# Substitutions in a minibinder against a 4'-phosphopantetheinyl transferase domain

The target is a 4'-phosphopantetheinyl transferase domain-containing protein from Bacillales.

Target sequence: MLVGIGVDMIELASLDKMLKRNEIWIIEKVLSKKERDYCMGLQDSELRLVWIAKCFVIKEAAYKAINHLVYEKFNFLNIEFFIDDNGETNIYTSKINLKEEGIILHHSISYTSKNVIAFVTAEKLKEVKTSEN

Starting minibinder sequence: HETIATLIAKGRELYIQLERLFDELDRKADEEGDERAAELAAAVARAYFTLLEWFTSAQNIKETETEESFRVIASDYNEIKAVADEAEDFLSQ

Every structure and effect on binding described here is a computational prediction, not measured by experiment.

## Round 1: p.Phe22Trp and p.Arg46Tyr

With p.Phe22Trp and p.Arg46Tyr, the binder ranks far worse than the starting sequence, which remains the parent sequence. Binder Phe22, in helix 1, originally lies against target Lys17, Met18 and Arg21, while Arg46, in helix 2, meets target Asn22 and Trp25. The variant cannot be placed reliably, so its contacts are unknown and neither substitution can be singled out.

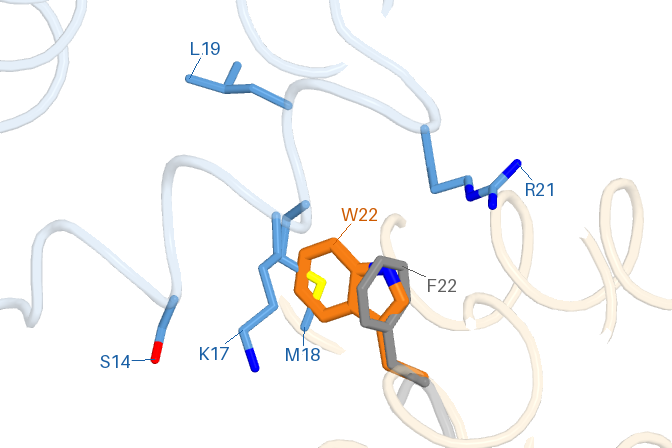
The p.Phe22Trp substitution is overlaid on the parent pose near target Lys17, Met18 and Arg21, with the old side chain gray, the new one orange and target residues blue. These views use one predicted model apiece and draw its polar contacts as dashes; the discussion ignores those that don't recur across predictions.

## Round 2: p.Thr50Arg and p.Ser57Met

Computed binding goes down sharply with p.Thr50Arg and p.Ser57Met, both in helix 2. Binder Thr50 only grazes target Trp25 and Lys29, whereas Ser57 rests on target Lys73 and hydrogen-bonds to the Phe74 backbone. No dependable pose emerges, perhaps because methionine lacks the serine hydroxyl or because arginine brings positive charge near target Lys29.

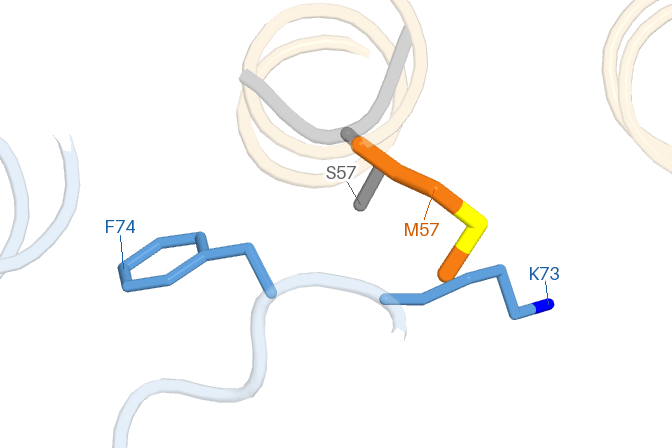
The p.Ser57Met substitution is superimposed on the parent pose beside target Lys73 and Phe74.

## Round 3: p.Ala41Trp

On its own, p.Ala41Trp is strongly disfavored by the calculation. The methyl group of binder Ala41, in helix 2, sits against target Arg21. With tryptophan the binding mode becomes uncertain, suggesting that there is too little room for an indole ring.

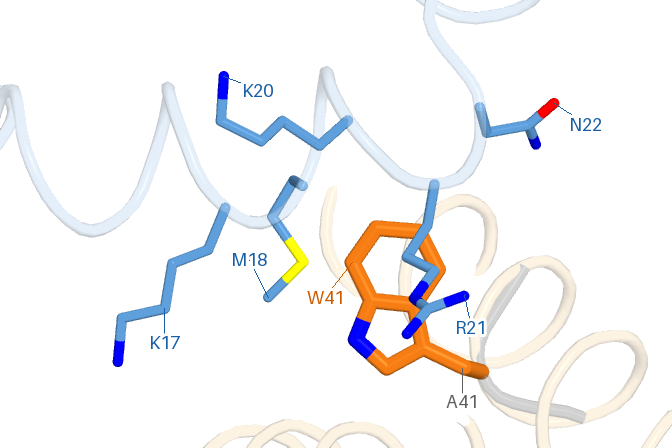
An overlay on the parent pose shows p.Ala41Trp near target Met18, Arg21 and Asn22.

## Round 4: p.Ser57Met and p.Asn60Thr

The variant carrying p.Ser57Met and p.Asn60Thr is expected to be a much weaker binder. In the parent sequence, these helix 2 residues hydrogen-bond to the target, Ser57 to the Phe74 backbone and Asn60 to Tyr63. Disturbing neighboring polar anchors could explain the loss, although the new complex is too uncertain to confirm this.

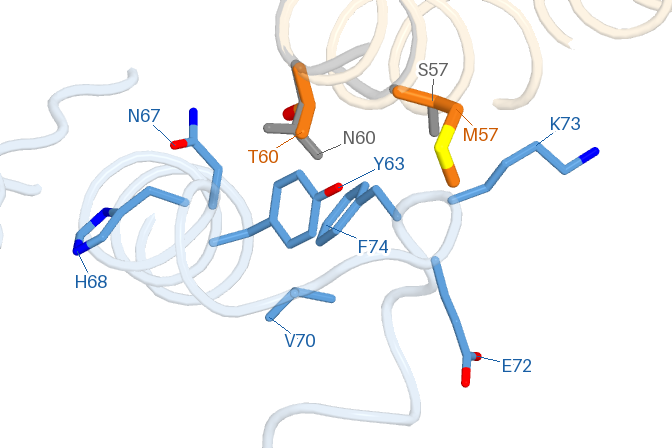
Both p.Ser57Met and p.Asn60Thr are laid onto the parent pose near target Tyr63, Lys73 and Phe74.

## Round 5: p.Ala42Ile and p.Val72Leu

Predicted affinity is far lower with p.Ala42Ile and p.Val72Leu. Binder Ala42, in helix 2, lightly brushes target Arg21 and Asn22, and binder Val72, in helix 3, just reaches target Lys73. Larger side chains may crowd these margins, but the variant has no trustworthy pose in which to check.

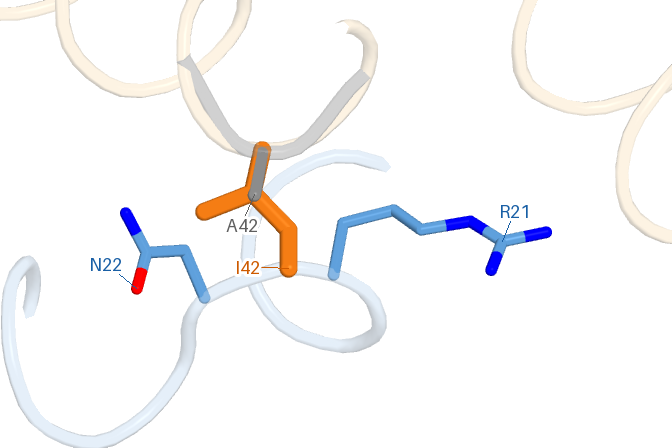
The p.Ala42Ile substitution is overlaid on the parent pose beside target Arg21 and Asn22.

## Round 6: p.Ala42Tyr and p.Ser57Leu

Combining p.Ala42Tyr with p.Ser57Leu gives a design that ranks far worse. A large ring replaces the methyl near target Arg21 and Asn22, and leucine has no hydroxyl to offer the target Phe74 backbone. Either could be harmful, and the binder's placement is unresolved.

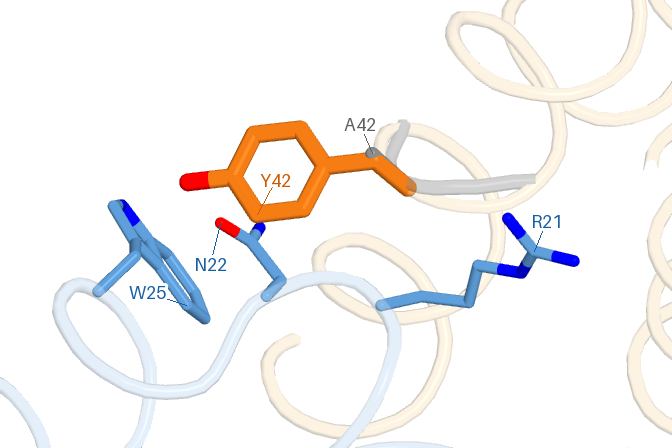
Superimposed on the parent pose, p.Ala42Tyr appears with target Arg21, Asn22 and Trp25.

## Round 7: p.Arg46Glu

With p.Arg46Glu alone, computed binding goes up greatly, and the variant becomes the parent sequence. Like arginine, binder Glu46 lies against target Asn22 and Trp25, but it adds a hydrogen bond to Asn22. The reversed charge probably also suits a target surface bearing Arg21 and Lys29.

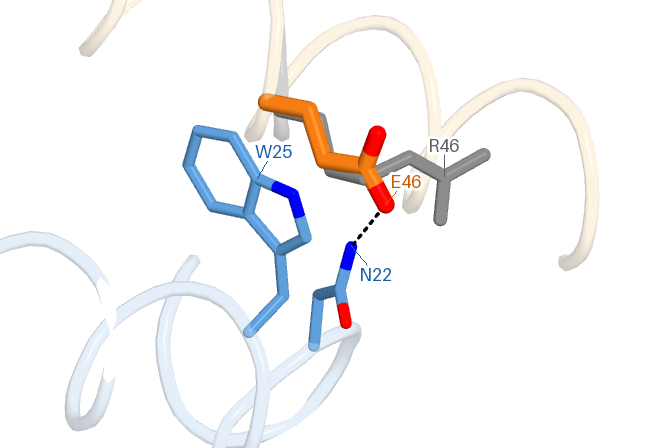
The p.Arg46Glu substitution is shown with target Asn22 and Trp25.

## Round 8: p.Ala42Gly and p.Glu46Asp

The pair p.Ala42Gly and p.Glu46Asp is strongly disfavored by the calculation relative to the new parent sequence. Binder Gly42 keeps a backbone hydrogen bond to target Asn22 but loses alanine's packing there. The shorter Asp46 gives up Asn22 and forms a salt bridge with target Lys29, which loses its bridge to binder Glu53. The cost may lie in this rearrangement or in glycine's poor helix propensity.

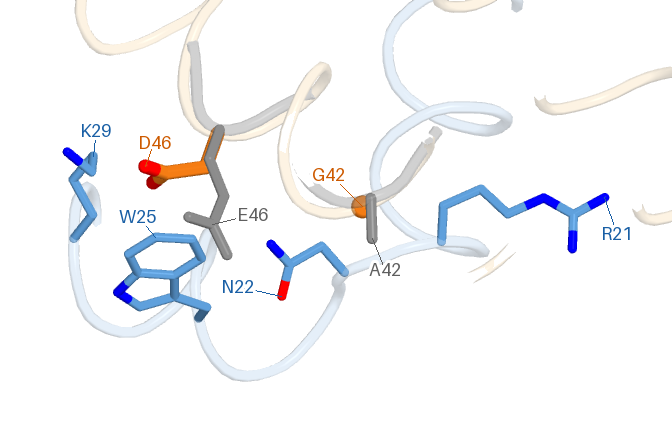
Target Arg21, Asn22, Trp25 and Lys29 are drawn with p.Ala42Gly and p.Glu46Asp.

## Round 9: p.Ala41Gln and p.Leu52Met

After p.Ala41Gln and p.Leu52Met, predicted affinity is much lower. Binder Met52, in helix 2, touches target Phe56 as leucine does. Binder Gln41 adds a hydrogen bond to target Arg21, but the backbone hydrogen bond between binder Asp26 and that arginine disappears, and binder Phe49 leaves target Trp25. The new bond may come at the expense of a better arrangement.

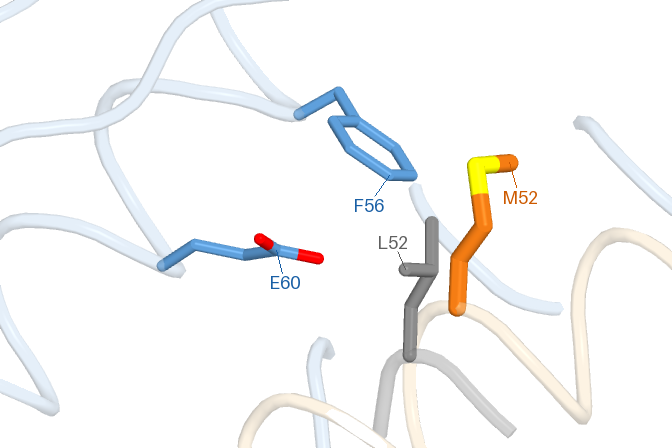
The p.Leu52Met substitution appears beside target Phe56 and Glu60.

## Round 10: p.Phe22Arg and p.Glu46Gln

A much weaker binder is expected from p.Phe22Arg with p.Glu46Gln. Binder Arg22 retains target Met18 but loses the ring's contacts with Lys17 and Arg21, plausibly through charge repulsion. Binder Gln46 still hydrogen-bonds to target Asn22, but is uncharged and no longer packs against it. The two effects cannot be separated.

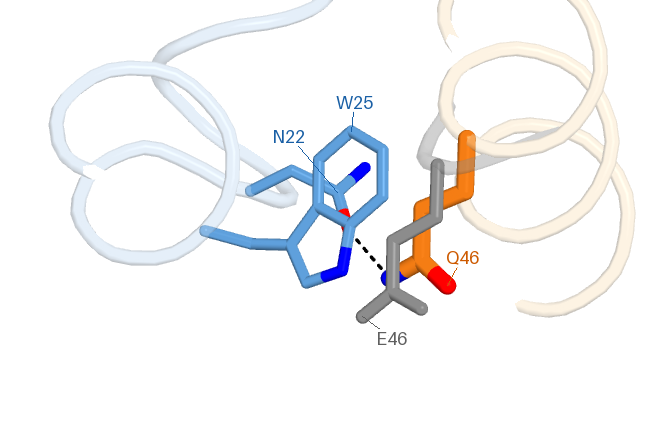
Target Asn22 and Trp25 are shown alongside p.Glu46Gln.

## Round 11: p.Phe49Ile and p.Leu52Gln

Computed binding drops steeply with p.Phe49Ile and p.Leu52Gln. In the parent sequence, Phe49 of helix 2 nestles among target Leu15, Met18, Trp25, Ile26, Val30 and Phe56, the last also contacted by binder Leu52. The variant has no reliable pose, and a smaller branched residue beside a polar one probably covers this hydrophobic patch poorly.

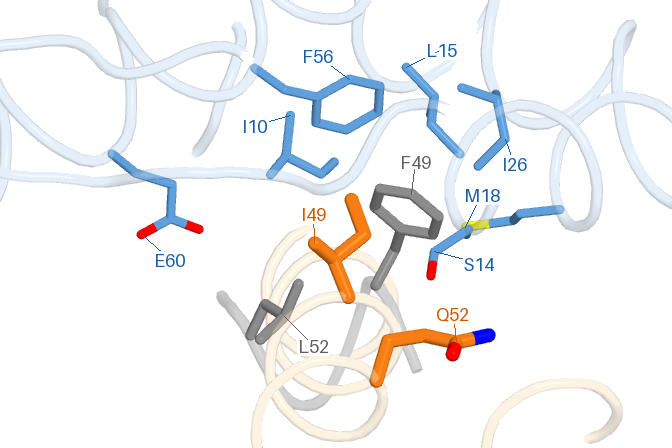
Both p.Phe49Ile and p.Leu52Gln appear with target Leu15, Met18, Ile26 and Phe56.

## Round 12: p.Thr50Trp

The single substitution p.Thr50Trp ranks far worse than the parent sequence. Binder Thr50 makes only glancing contact with target Trp25, and tryptophan finds no consistent partner on the target. The contacts do not explain so large a loss.

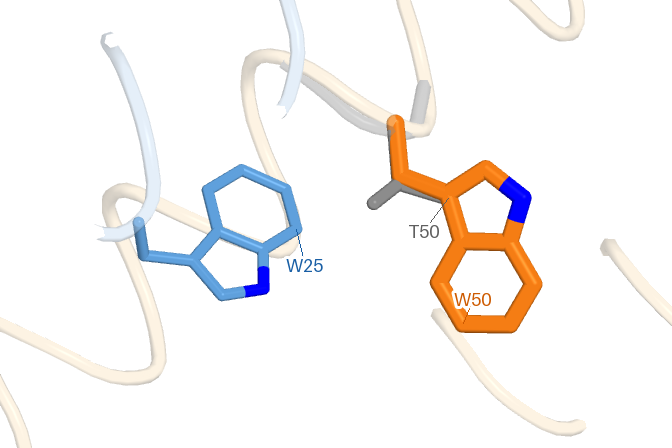
The p.Thr50Trp substitution is drawn with target Trp25.

## Round 13: p.Ala38Val and p.Ala41Leu

The calculation heavily disfavors p.Ala38Val with p.Ala41Leu. In binder helix 2, Val38 loses alanine's faint contact with target Arg21, while Leu41 stays against it. Despite gains elsewhere, including a salt bridge from binder Asp23 to target Lys17, the backbone hydrogen bond between binder Asp26 and target Arg21 is lost. The parallel with round 9 suggests that bulk at binder position 41 disturbs this arginine.

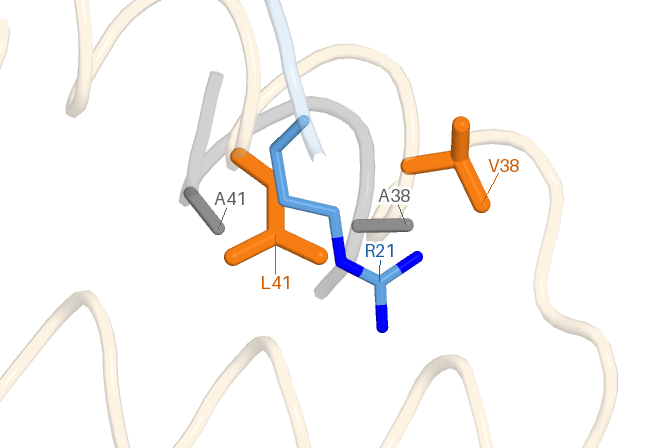
Target Arg21 is shown with p.Ala38Val and p.Ala41Leu.

## Round 14: p.Ile61Leu and p.Glu63Lys

Predicted affinity is far higher with p.Ile61Leu and p.Glu63Lys, and both join Glu46 in the parent sequence. Neither original residue, at the end of helix 2, engages the target consistently. Binder Leu61 now leans on target Glu72, while binder Lys63 lies along target Tyr71 and hydrogen-bonds to the backbones of Asn67 and Val70.

Lysine's flexible chain and amino group suit backbone carbonyls, and the extended interface appears to outweigh losses such as the hydrogen bond from binder Thr56 to target Glu60. The credit belongs to the pair.

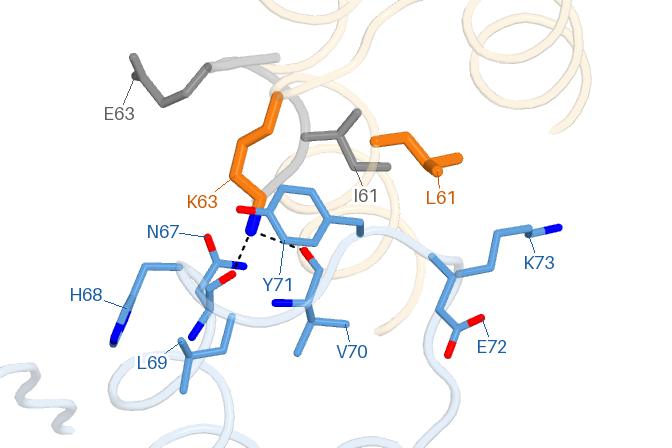
Both p.Ile61Leu and p.Glu63Lys are drawn near target Asn67, Val70, Tyr71 and Glu72.

## Round 15: p.Leu52Phe and p.Thr56Trp

With p.Leu52Phe and p.Thr56Trp, the design is expected to be a stronger binder, and both are carried forward. Binder Phe52 keeps leucine's contact with target Phe56 and adds Glu60 and Phe76. Binder Trp56 retains threonine's partners, target Tyr63 and Phe74, and also reaches Lys59, Glu60, Asn75, Phe76 and Ile79. It forms a hydrogen bond with target Glu60 and a backbone one with Tyr63. Fuller packing against this partly aromatic surface is a plausible reason for the gain.

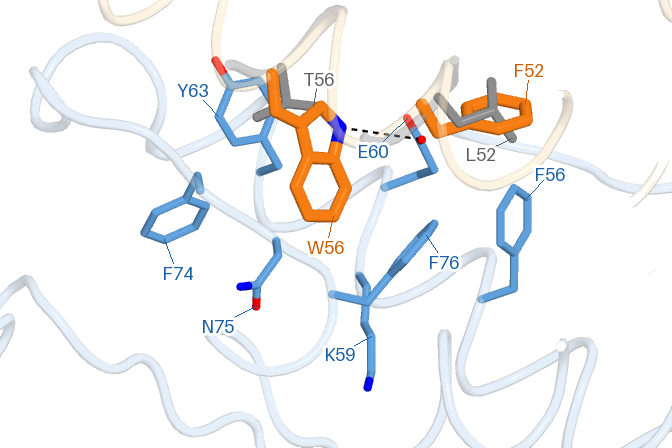
Target Phe56, Glu60, Tyr63, Phe74 and Phe76 appear with p.Leu52Phe and p.Thr56Trp.

## Round 16: p.Trp56Asn and p.Ser57Lys

Computed binding goes down with p.Trp56Asn and p.Ser57Lys, so neither is kept. Binder Asn56 still hydrogen-bonds to target Glu60, but its packing shrinks to Tyr63 and Phe74. Binder Lys57 loses serine's hold on target Lys73 and the Phe74 backbone, and binder Asn60 loses its hydrogen bond to target Tyr63. Reduced packing and lost polar anchors may both contribute.

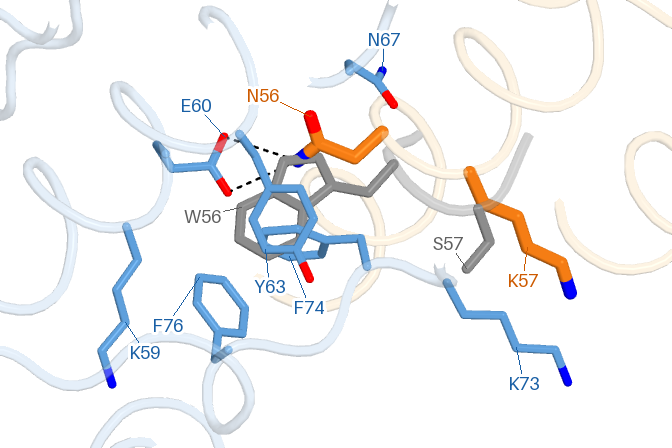
Both p.Trp56Asn and p.Ser57Lys are shown near target Glu60, Tyr63, Lys73 and Phe74.

## Round 17: p.Trp56Met

Predicted affinity is essentially unchanged by p.Trp56Met, and the parent sequence keeps tryptophan. Binder Met56 preserves packing against target Tyr63, Phe74 and Phe76 and the backbone hydrogen bond to Tyr63, but not the bond to Glu60. Covering these aromatic residues therefore seems to matter more than bonding to the glutamate.

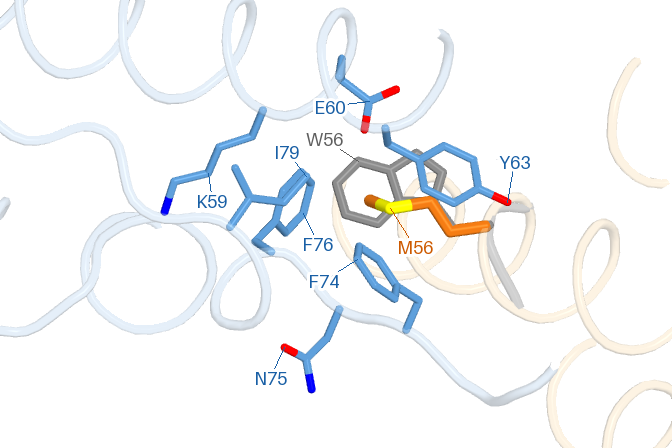
The p.Trp56Met substitution appears among target Glu60, Tyr63, Phe74 and Phe76.

## Round 18: p.Phe52Leu and p.Trp56Met

Together, p.Phe52Leu and p.Trp56Met rank about level with the parent sequence, which is retained. Binder Leu52 touches only target Phe56, while binder Met56 covers target Tyr63, Phe74, Asn75 and Phe76. Since restoring leucine makes little difference, the gain in round 15 probably owes more to replacing binder Thr56.

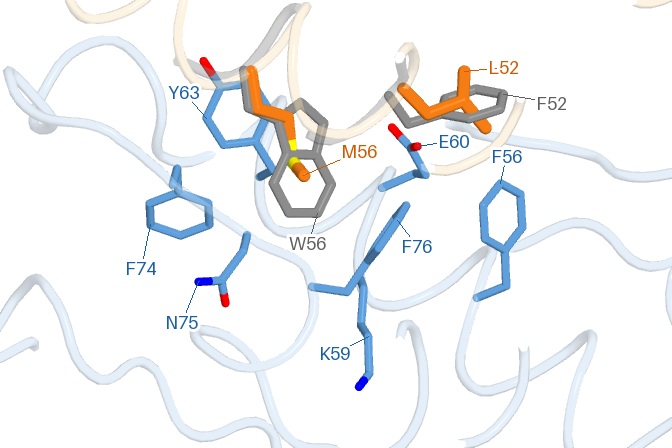
Target Phe56, Tyr63, Phe74 and Phe76 are drawn with p.Phe52Leu and p.Trp56Met.

## The design with p.Arg46Glu, p.Leu52Phe, p.Thr56Trp, p.Ile61Leu and p.Glu63Lys

The best design overall is that of round 15, which also carries the substitutions of rounds 7 and 14. It ranks far better than the start, and its interface is predicted with confidence.

Final sequence: HETIATLIAKGRELYIQLERLFDELDRKADEEGDERAAELAAAVAEAYFTLFEWFWSAQNLKKTETEESFRVIASDYNEIKAVADEAEDFLSQ

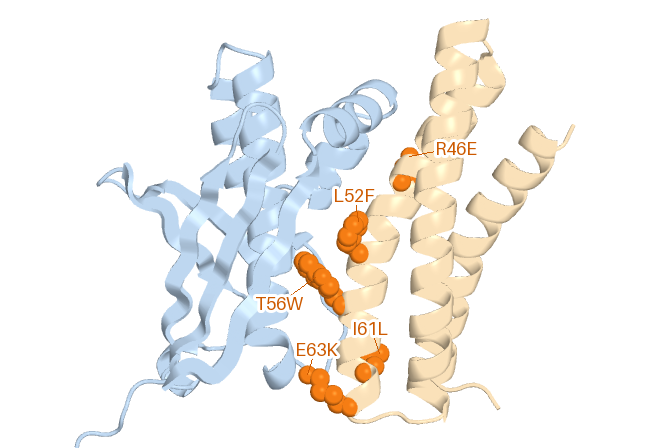
The whole final complex is shown with the target pale blue, the binder pale orange and side chains that differ from the start as orange spheres.

The predictions favor an interface carried mainly by binder helix 2, with a hydrophobic center. Binder Phe49 lies among target Met18, Ile26, Val30, Phe56 and Phe76, supported by phenylalanine or leucine at binder position 52. Binder position 56 is best served by a large, mostly nonpolar side chain, tryptophan or methionine, over target Tyr63, Phe74 and Phe76.

On one side, the favored binder places Glu46 at target Asn22, with binder Phe22, Asp26 and a small Ala41 around target Arg21. Further along, it keeps Glu53 paired with target Lys29, and binder Ser57 and Asn60 hydrogen-bonded to the target's Phe74 backbone and Tyr63, respectively. Binder Leu61 and Lys63 together extend the interface to the target segment from Asn67 to Glu72.

The clearest choices to avoid in the binder are arginine at position 46 and tryptophan at 41 or 50. The calculation also disfavors replacing Phe22, Ala42, Phe49, Ser57 or Asn60, and shortening or neutralizing Glu46, although that evidence comes only from paired substitutions.